# Mutations in a minibinder against a Metasolibacillus ArsR/SmtB family metalloregulator

Target, an ArsR/SmtB family transcription factor: MAQTAEKYDVFQAIADPTRRQILQLLAHGNQPITNISAQFAISRTAVVKHLTVLEQAQLVAAEKKGREKIYTLHVEGLKEVEDWLQYFELFWDNKLLQLQRLVEE

Starting binder: SEKEELKQILEYAKEQKEQFRVKLEEFLGGDDDDDGDAAEELKSAIRKMIKVLEMMLKVLEEGGDDDDEERRDLIEFARAQIRFLRRFLARLN

Folding the sequences together gives this model.
């Protein structure tokens, strides 16, 4: 229930193609906001809004290093989704076994 | 017969659960795989899972004695999963 709602937030955050592209960029290394902004044909303000959504979903983290804000890939949100998927599969497997027993007597 | 229908639904549900896992993992990412195609394939997999759950629910509700605890548990499972998957599908839009 609550865990499911948190997984929805991650899925919503990555549904946007620009946000997925930002995550791909960060998978290759930490990036200052200026480099991230330079990779896209949208305003810096729009890039910041995307990064805020990703940060709220725990997919990126920001760290101030001197005068620059450096963004890093933060795997905690993805790990929670992967853990949920394992639970989801076990839950379905158990229910399908229950159905199998019902049809087999 | 109900049992034959449920056996076919069981096999299809196993297939659709596996497809959901595969498509979800593809959607969550790889270095070279990040277009709207992955999202649409995940949505298609979710719709198919909803469909098989609707089939399961119909057969279980029409064919059996409602005092069977395991049958009722499967009905509740199907209803809950349909609600969850519909919300999931909506969040991908």
């Amino acid at each position: 229930m609550a865990q499911t709602a948190e997984k929805y937030d991650v899925f919503q955050a990555i549904a946007d193609p620009t946000r997925r592209q930002i995550l791909q960029l960060l998978a290759h290394g930490n990036q200052p906001i200026t480099n991230i902004s330079a990779q896209f044909a949208i305003s810096r303000t729009a890039v910041v809004k995307h990064l805020t959504v990703l940060e709220q979903a725990q997919l990126v983290a920001a760290e101030k290093k001197g005068r620059e804000k450096i963004y890093t890939l933060h795997v905690e949100g993805l790990k929670e989704v992967e853990d949920w998927l394992q639970y989801f599969e076990l839950f379905w497997d158990n229910k399908l076994l229950q159905l199998q027993r019902l049809v087999e007597e | 017969s109900e049992k034959e229908e449920l056996k076919q639904i069981l096999e299809y549900a196993k297939e659709q659960k596996e497809q959901f896992r595969v498509k979800l993992e593809e959607f969550l990412g790889g270095d070279d795989d990040d277009d709207g195609d992955a999202a649409e394939e995940l949505k298609s997999a979710i719709r198919k899972m909803i469909k098989v759950l609707e089939m399961m629910l119909k057969v279980l509700e029409e064919g059996g004695d409602d005092d069977d605890e395991e049958r009722r548990d499967l009905i509740e499972f199907a209803r809950a999963q349909i609600r969850f998957l519909r919300r999931f599908l909506a969040r991908l839009n």

All structures and binding effects described here are computed predictions, not measurements.

## E2->W/L28->M/G29->A

Incorporating E2->W/L28->M/G29->A is predicted to reduce affinity sharply. In the starting binder, L28 of helix 1 rests against target F11 and V81, while E2 and G29 make no lasting contact. The mutant cannot be placed reliably on the target, so no new contacts explain the loss and no single mutation can be blamed.

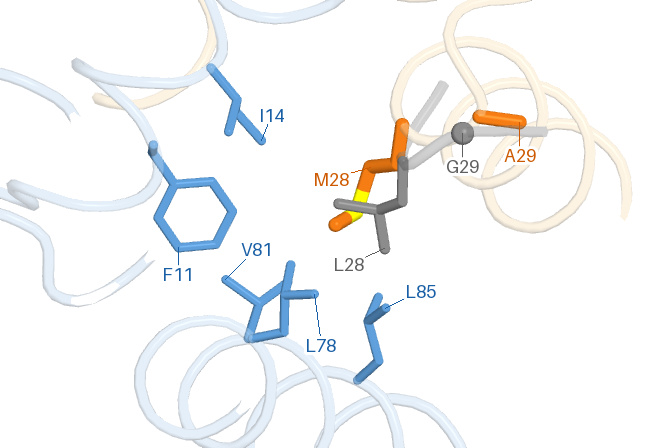
L28->M/G29->A near target F11, I14 and V81, with old side chains in gray, new ones in orange and target residues in blue. Here and below, any dashes link polar atoms that lie close in one sampled model; the text follows the consensus of the predictions, so the two can differ.

## K3->Y/K7->L

Introducing K3->Y/K7->L into the binder lowers its predicted affinity. Both helix 1 positions touch target V103 before and after, so the more hydrophobic side chains find no new partner. Farther along, binder L24 and L28 lose target F11, and binder G30 loses its backbone hydrogen bond to target Q24. These distant changes may account for the decline.

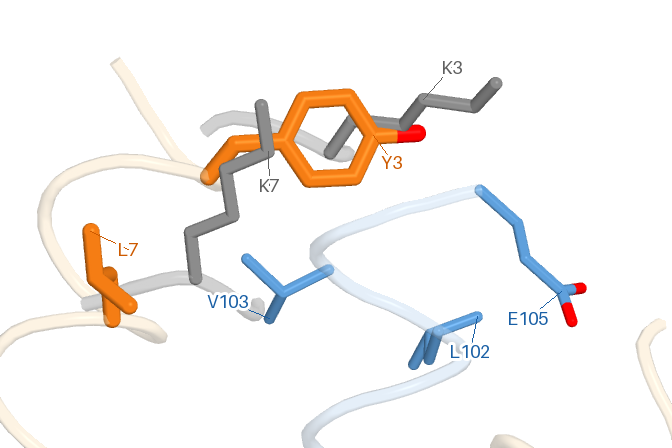
K3->Y/K7->L beside target L102, V103 and E105.

## K17->L/D68->N

With K17->L/D68->N installed, the mutant is expected to be an inferior binder. K17 in helix 1 lies against target W92 and forms salt bridges with target E89 and D93. Leucine keeps the tryptophan contact but cannot pair with the acids, the likely cost. Binder loop position 68 only grazes target L102 in either form.

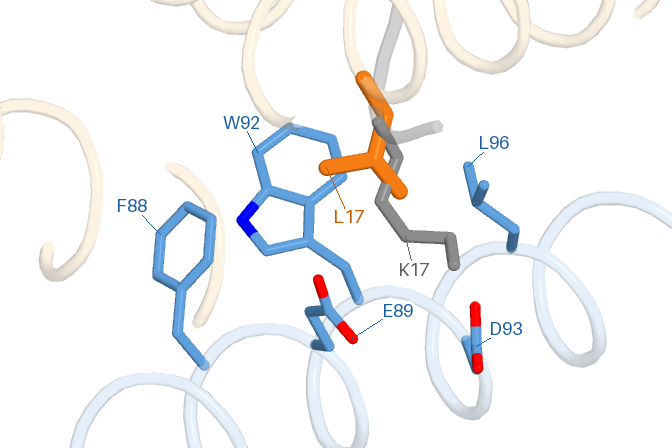
K17->L among target E89, W92 and D93.

## E25->K/R91->Y

Incorporating E25->K/R91->Y is predicted to leave affinity about the same. Binder position 25 touches target L85 with either charge. In helix 3, R91 contacts target Y8, forms a salt bridge with D9 and hydrogen bonds to Q12; tyrosine instead hydrogen bonds to D9 and lies against F11 and Q12. Binder L92 gains target A15, but binder K17 loses its bridge to target E89. Gains and losses may cancel, and the starting design remains the baseline.

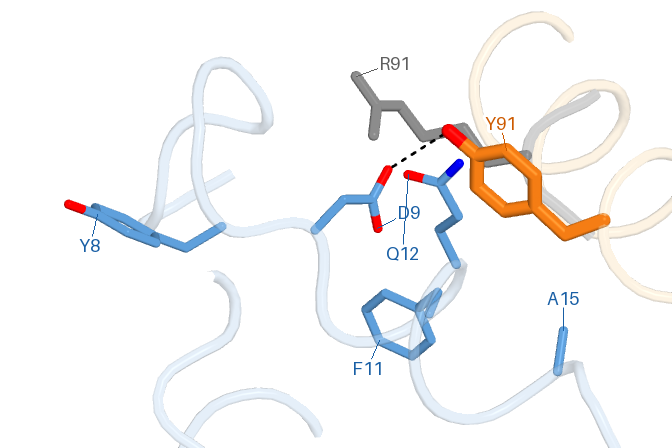
R91->Y beside target Y8, D9, F11 and Q12.

## L24->F/R91->Y

Introducing L24->F/R91->Y into the binder greatly raises its predicted affinity. L24 in helix 1 touches target F11 and L85, and phenylalanine extends this to V81 and W84. Binder Y91 again hydrogen bonds to target D9 and meets F11 and Q12. Since R91->Y brought no net gain alongside E25->K, fuller coverage of the hydrophobic patch by F24 is a plausible driver, although the two mutations may cooperate. This mutant becomes the baseline.

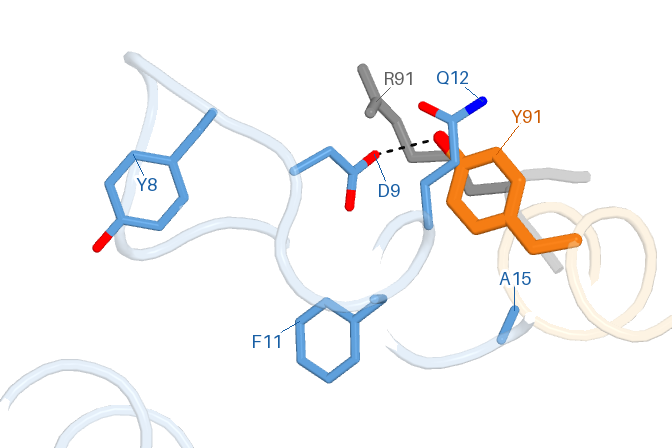
R91->Y with target D9, F11, Q12 and A15.

## L10->R/K17->G/L92->K

With L10->R/K17->G/L92->K installed, the mutant is predicted to be a far weaker binder. Binder R10 keeps the leucine's contacts with target L96, L99 and Q100, but brings charge to a largely nonpolar surface. Binder G17 gives up the salt bridges to target E89 and D93, and glycine tends to destabilize helices. Binder K92 loses the leucine's contact with target A15. The pose shifts, and any of the three could contribute.

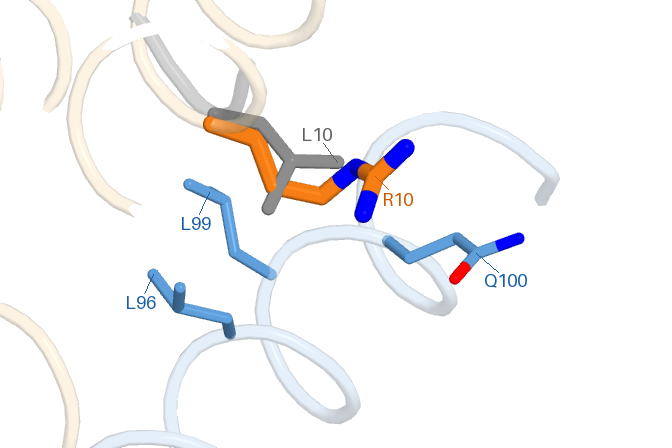
L10->R near target L96, L99 and Q100, with the old binder overlaid on the new pose.

## L53->M/F77->E/F84->M

Incorporating L53->M/F77->E/F84->M is expected to reduce affinity substantially. F77 in helix 3 nestles against target F91, W92 and K95, whereas glutamate retains only F91. Binder M53 adds target F88 to its W92 contact, and binder M84 preserves the contacts with target F11 and W84. Replacing a ring with a charge beside the target's aromatic residues is the most likely cause.

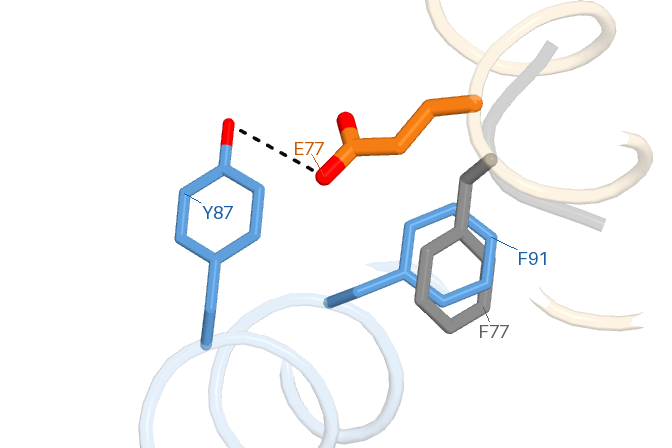
F77->E near target Y87 and F91, with the old binder overlaid on the new pose.

## K14->R/Y91->F

Introducing K14->R/Y91->F into the binder sharply lowers its predicted affinity. Binder R14 gains a hydrogen bond to target Q100, which the lysine only brushes. Binder F91 still meets target F11 and Q12 but, lacking a hydroxyl, loses the hydrogen bond to D9. This suggests that the hydroxyl matters, though an effect of K14->R cannot be excluded.

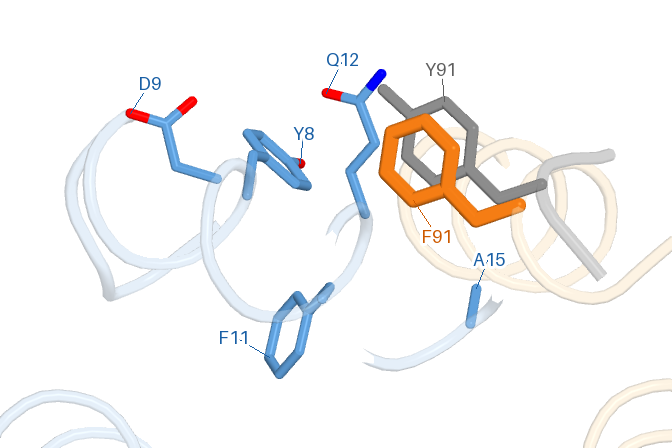
Y91->F beside target D9, F11 and Q12.

## E41->D/D73->S

With E41->D/D73->S installed, the mutant is modelled as a roughly equivalent binder. Position 41 in helix 2 stays clear of the target. D73 in helix 3 forms a salt bridge with target K95 and a hydrogen bond with Q98, and serine hydrogen bonds to both. A neutral polar group appears sufficient here, but the baseline is retained.

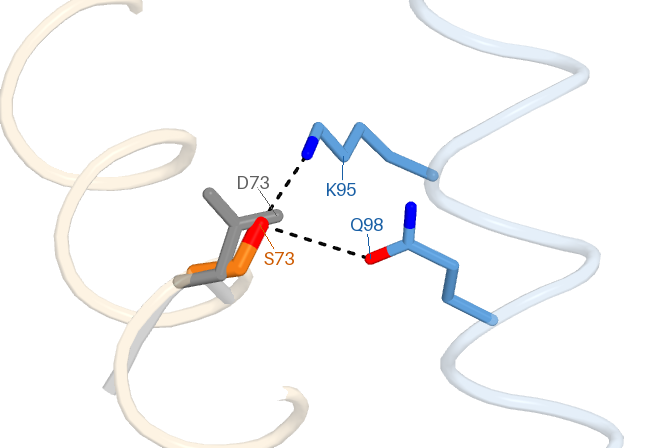
D73->S with target K95 and Q98.

## K17->A/R87->K

Incorporating K17->A/R87->K is predicted to reduce affinity. Binder K87 preserves the arginine's salt bridge to target D9. Binder A17 still touches target W92 but has no charge to offer E89 and D93. As with leucine and glycine at this position, the lost pairing is a reasonable explanation.

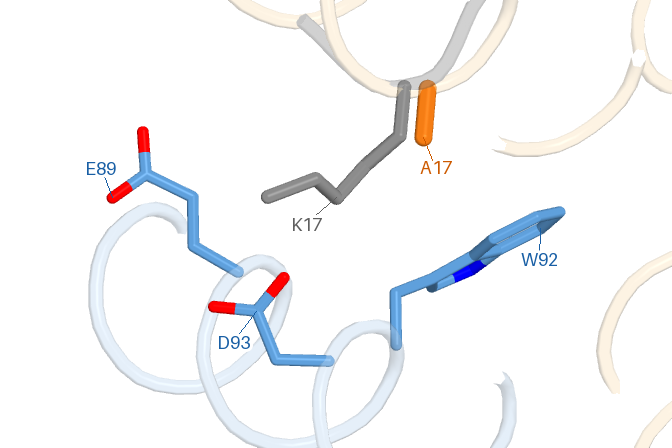
K17->A near target E89, W92 and D93.

## L10->M/E70->F

Introducing L10->M/E70->F into the binder keeps its predicted affinity about level. Binder M10 holds target L99 and Q100 but releases L96. At position 70 in helix 3, glutamate lies against target Q98, while phenylalanine only skims Q98 and R101. Both positions seem tolerant of these replacements, and neither mutation is kept.

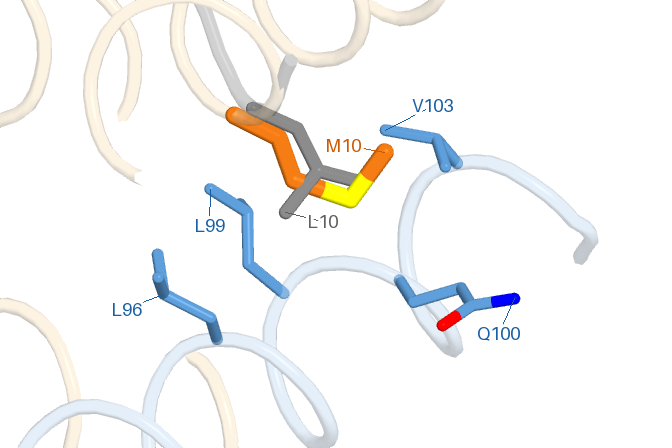
L10->M near target L96, L99, Q100 and V103.

## F20->Y/E70->A/F77->P

With F20->Y/E70->A/F77->P installed, the mutant is expected to bind more weakly. Binder Y20 keeps the contacts with target W84 and F88, while A70 no longer reaches target Q98. Binder P77 touches target F91 and K95 but loses W92, and proline may also distort helix 3. Position 77 is the leading suspect, though it is not tested alone.

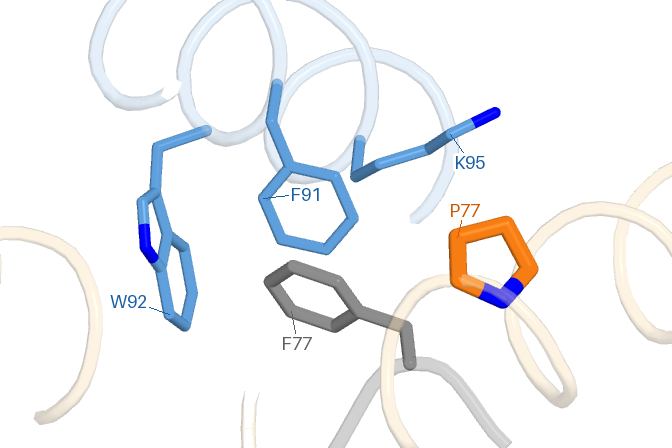
F77->P beside target F91, W92 and K95.

## L28->T/F77->V

Incorporating L28->T/F77->V is predicted to cause a large drop in affinity. Binder T28 leaves target V81 and only grazes I14. Binder V77 reaches target F91 but not W92 or K95. Glutamate, proline and valine at position 77 all lose target W92 and all accompany weaker predicted binding, which points to a need for the large ring.

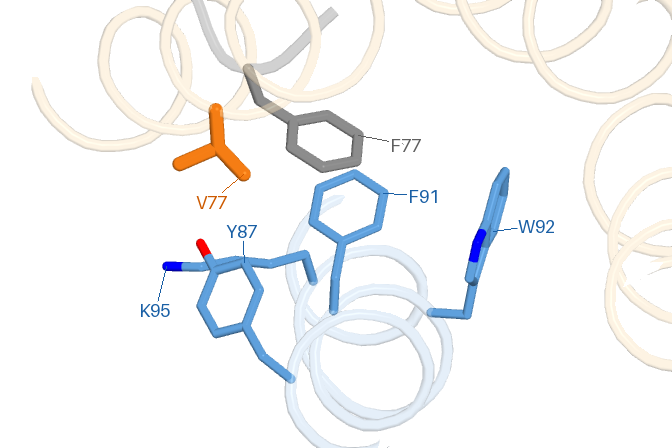
F77->V near target F91, W92 and K95.

## K14->W/E70->S/F84->M

Introducing K14->W/E70->S/F84->M into the binder lowers its predicted affinity. Binder W14 spreads across target D93, L96 and L97, and binder S70 hydrogen bonds to target Q98. At binder position 84, methionine keeps target W84 but trades F11 for F88. Losing the aromatic ring may outweigh the gains, but the contacts give no clear explanation.

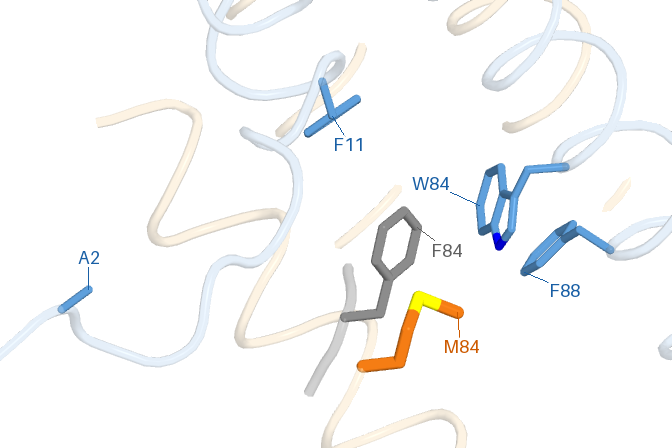
F84->M among target F11, W84 and F88.

## M56->L/Q81->V

With M56->L/Q81->V installed, the mutant is predicted to be an inferior binder. L56 in helix 2 makes firmer contact with target L99 than methionine does. Q81 in helix 3 both lies against target W92 and hydrogen bonds to it, whereas valine touches F88 instead. The short nonpolar side chain probably cannot replace the glutamine's polar interaction with the tryptophan.

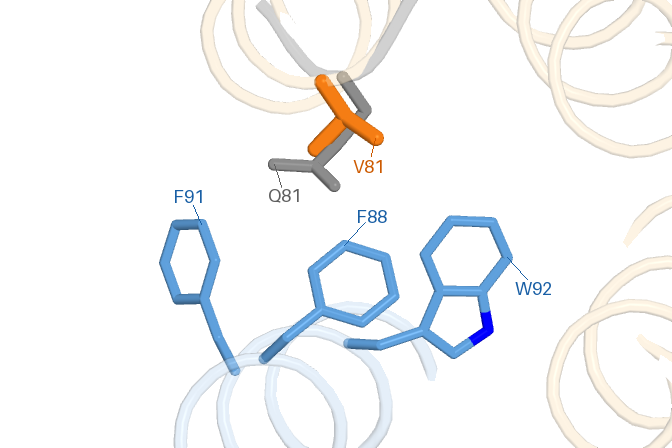
Q81->V near target F88, F91 and W92.

## K7->R/D73->S

Incorporating K7->R/D73->S is not expected to alter affinity appreciably. Binder position 7 exchanges a nonpolar contact with target V103 for a hydrogen bond to that residue's backbone. Binder S73 hydrogen bonds to target K95, this time without Q98. The aspartate's salt bridge again seems dispensable, and the baseline stands.

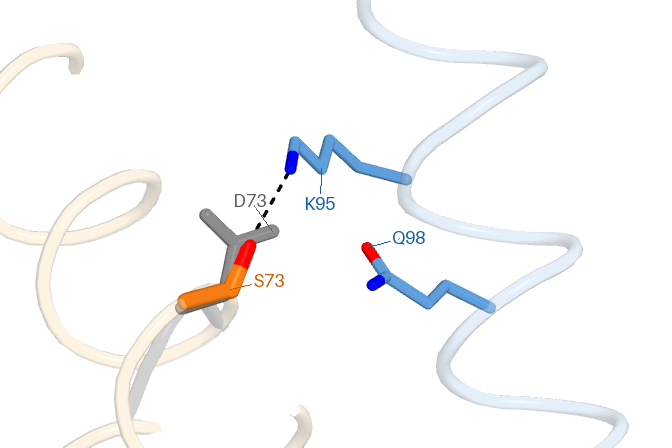
D73->S beside target K95 and Q98.

## Q81->M/Y91->R

Introducing Q81->M/Y91->R into the binder greatly lowers its predicted affinity. Binder M81 touches target F88, F91 and W92 but, like valine, makes no hydrogen bond to W92. Binder R91 restores the salt bridge to target D9 while giving up the tyrosine's contacts with F11 and Q12. Either loss could matter, and the added nonpolar contacts at position 81 do not appear to compensate.

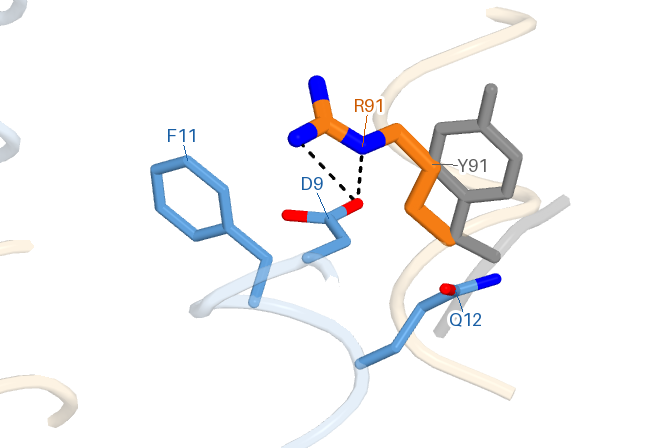
Y91->R near target D9, F11 and Q12, with the old binder overlaid on the new pose.

## L28->M/A39->D/E69->P

With L28->M/A39->D/E69->P installed, the mutant is predicted to be a superior binder. A39 in helix 2 scarcely reaches target R20, whereas aspartate forms a salt bridge with it, and binder F27 gains a backbone hydrogen bond to the same arginine. Binder M28 moves from target V81 to I14, while position 69 stays off the interface. The new interactions with R20 are a likely source of the gain, though no mutation is isolated. L28->M, also present in the first mutant, is evidently tolerated in this setting. This mutant becomes the baseline.

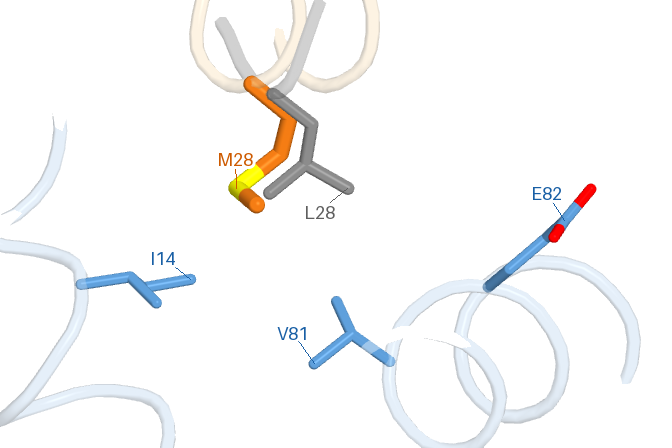
L28->M near target I14, V81 and E82.

## The resulting design

The best design overall carries L24->F/L28->M/A39->D/E69->P/R91->Y. Its interface is modelled with confidence, and it is predicted to bind far better than the starting design.

Final binder: SEKEELKQILEYAKEQKEQFRVKFEEFMGGDDDDDGDADEELKSAIRKMIKVLEMMLKVLEEGGDDDDPERRDLIEFARAQIRFLRRFLAYLN

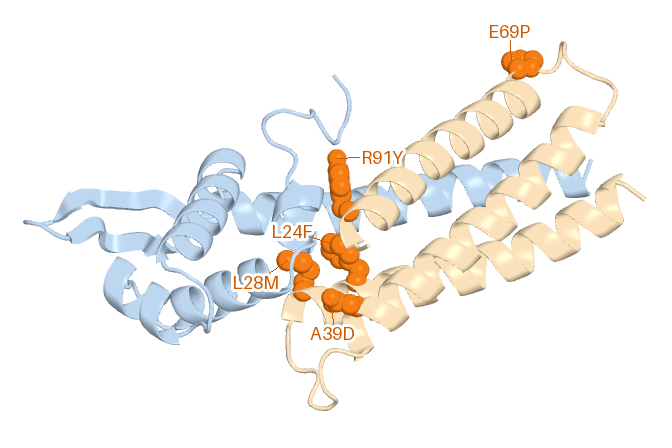
The final complex, with the target in pale blue, the binder in pale orange and the side chains that differ from the start as orange spheres.

## What the predictions favor

The predictions favor large hydrophobic side chains, especially aromatic ones, along the target's nonpolar helical surface. Binder F24 covers target I14, V81, W84 and L85, and binder F77 meets target F91, W92 and K95. Binder F20, F84 and F88 add contacts around target F11, W84 and F88, while binder L6, L10 and L74 surround target L99.

Specific polar partners are favored alongside this core: lysine at binder position 17 for target D93, glutamine at 81 for target W92, tyrosine at 91 for target D9 and aspartate at 39 for target R20. Binder positions 70 and 73 appear more permissive, and methionine can stand in at 10.

The changes to avoid are those that shrink or charge binder position 77, remove the positive charge at 17, make 81 nonpolar, or strip the hydroxyl or ring from 91. Adding hydrophobic side chains at binder positions 3, 7 and 14 shows no predicted benefit. Because every mutant combines several mutations, these preferences remain inferences.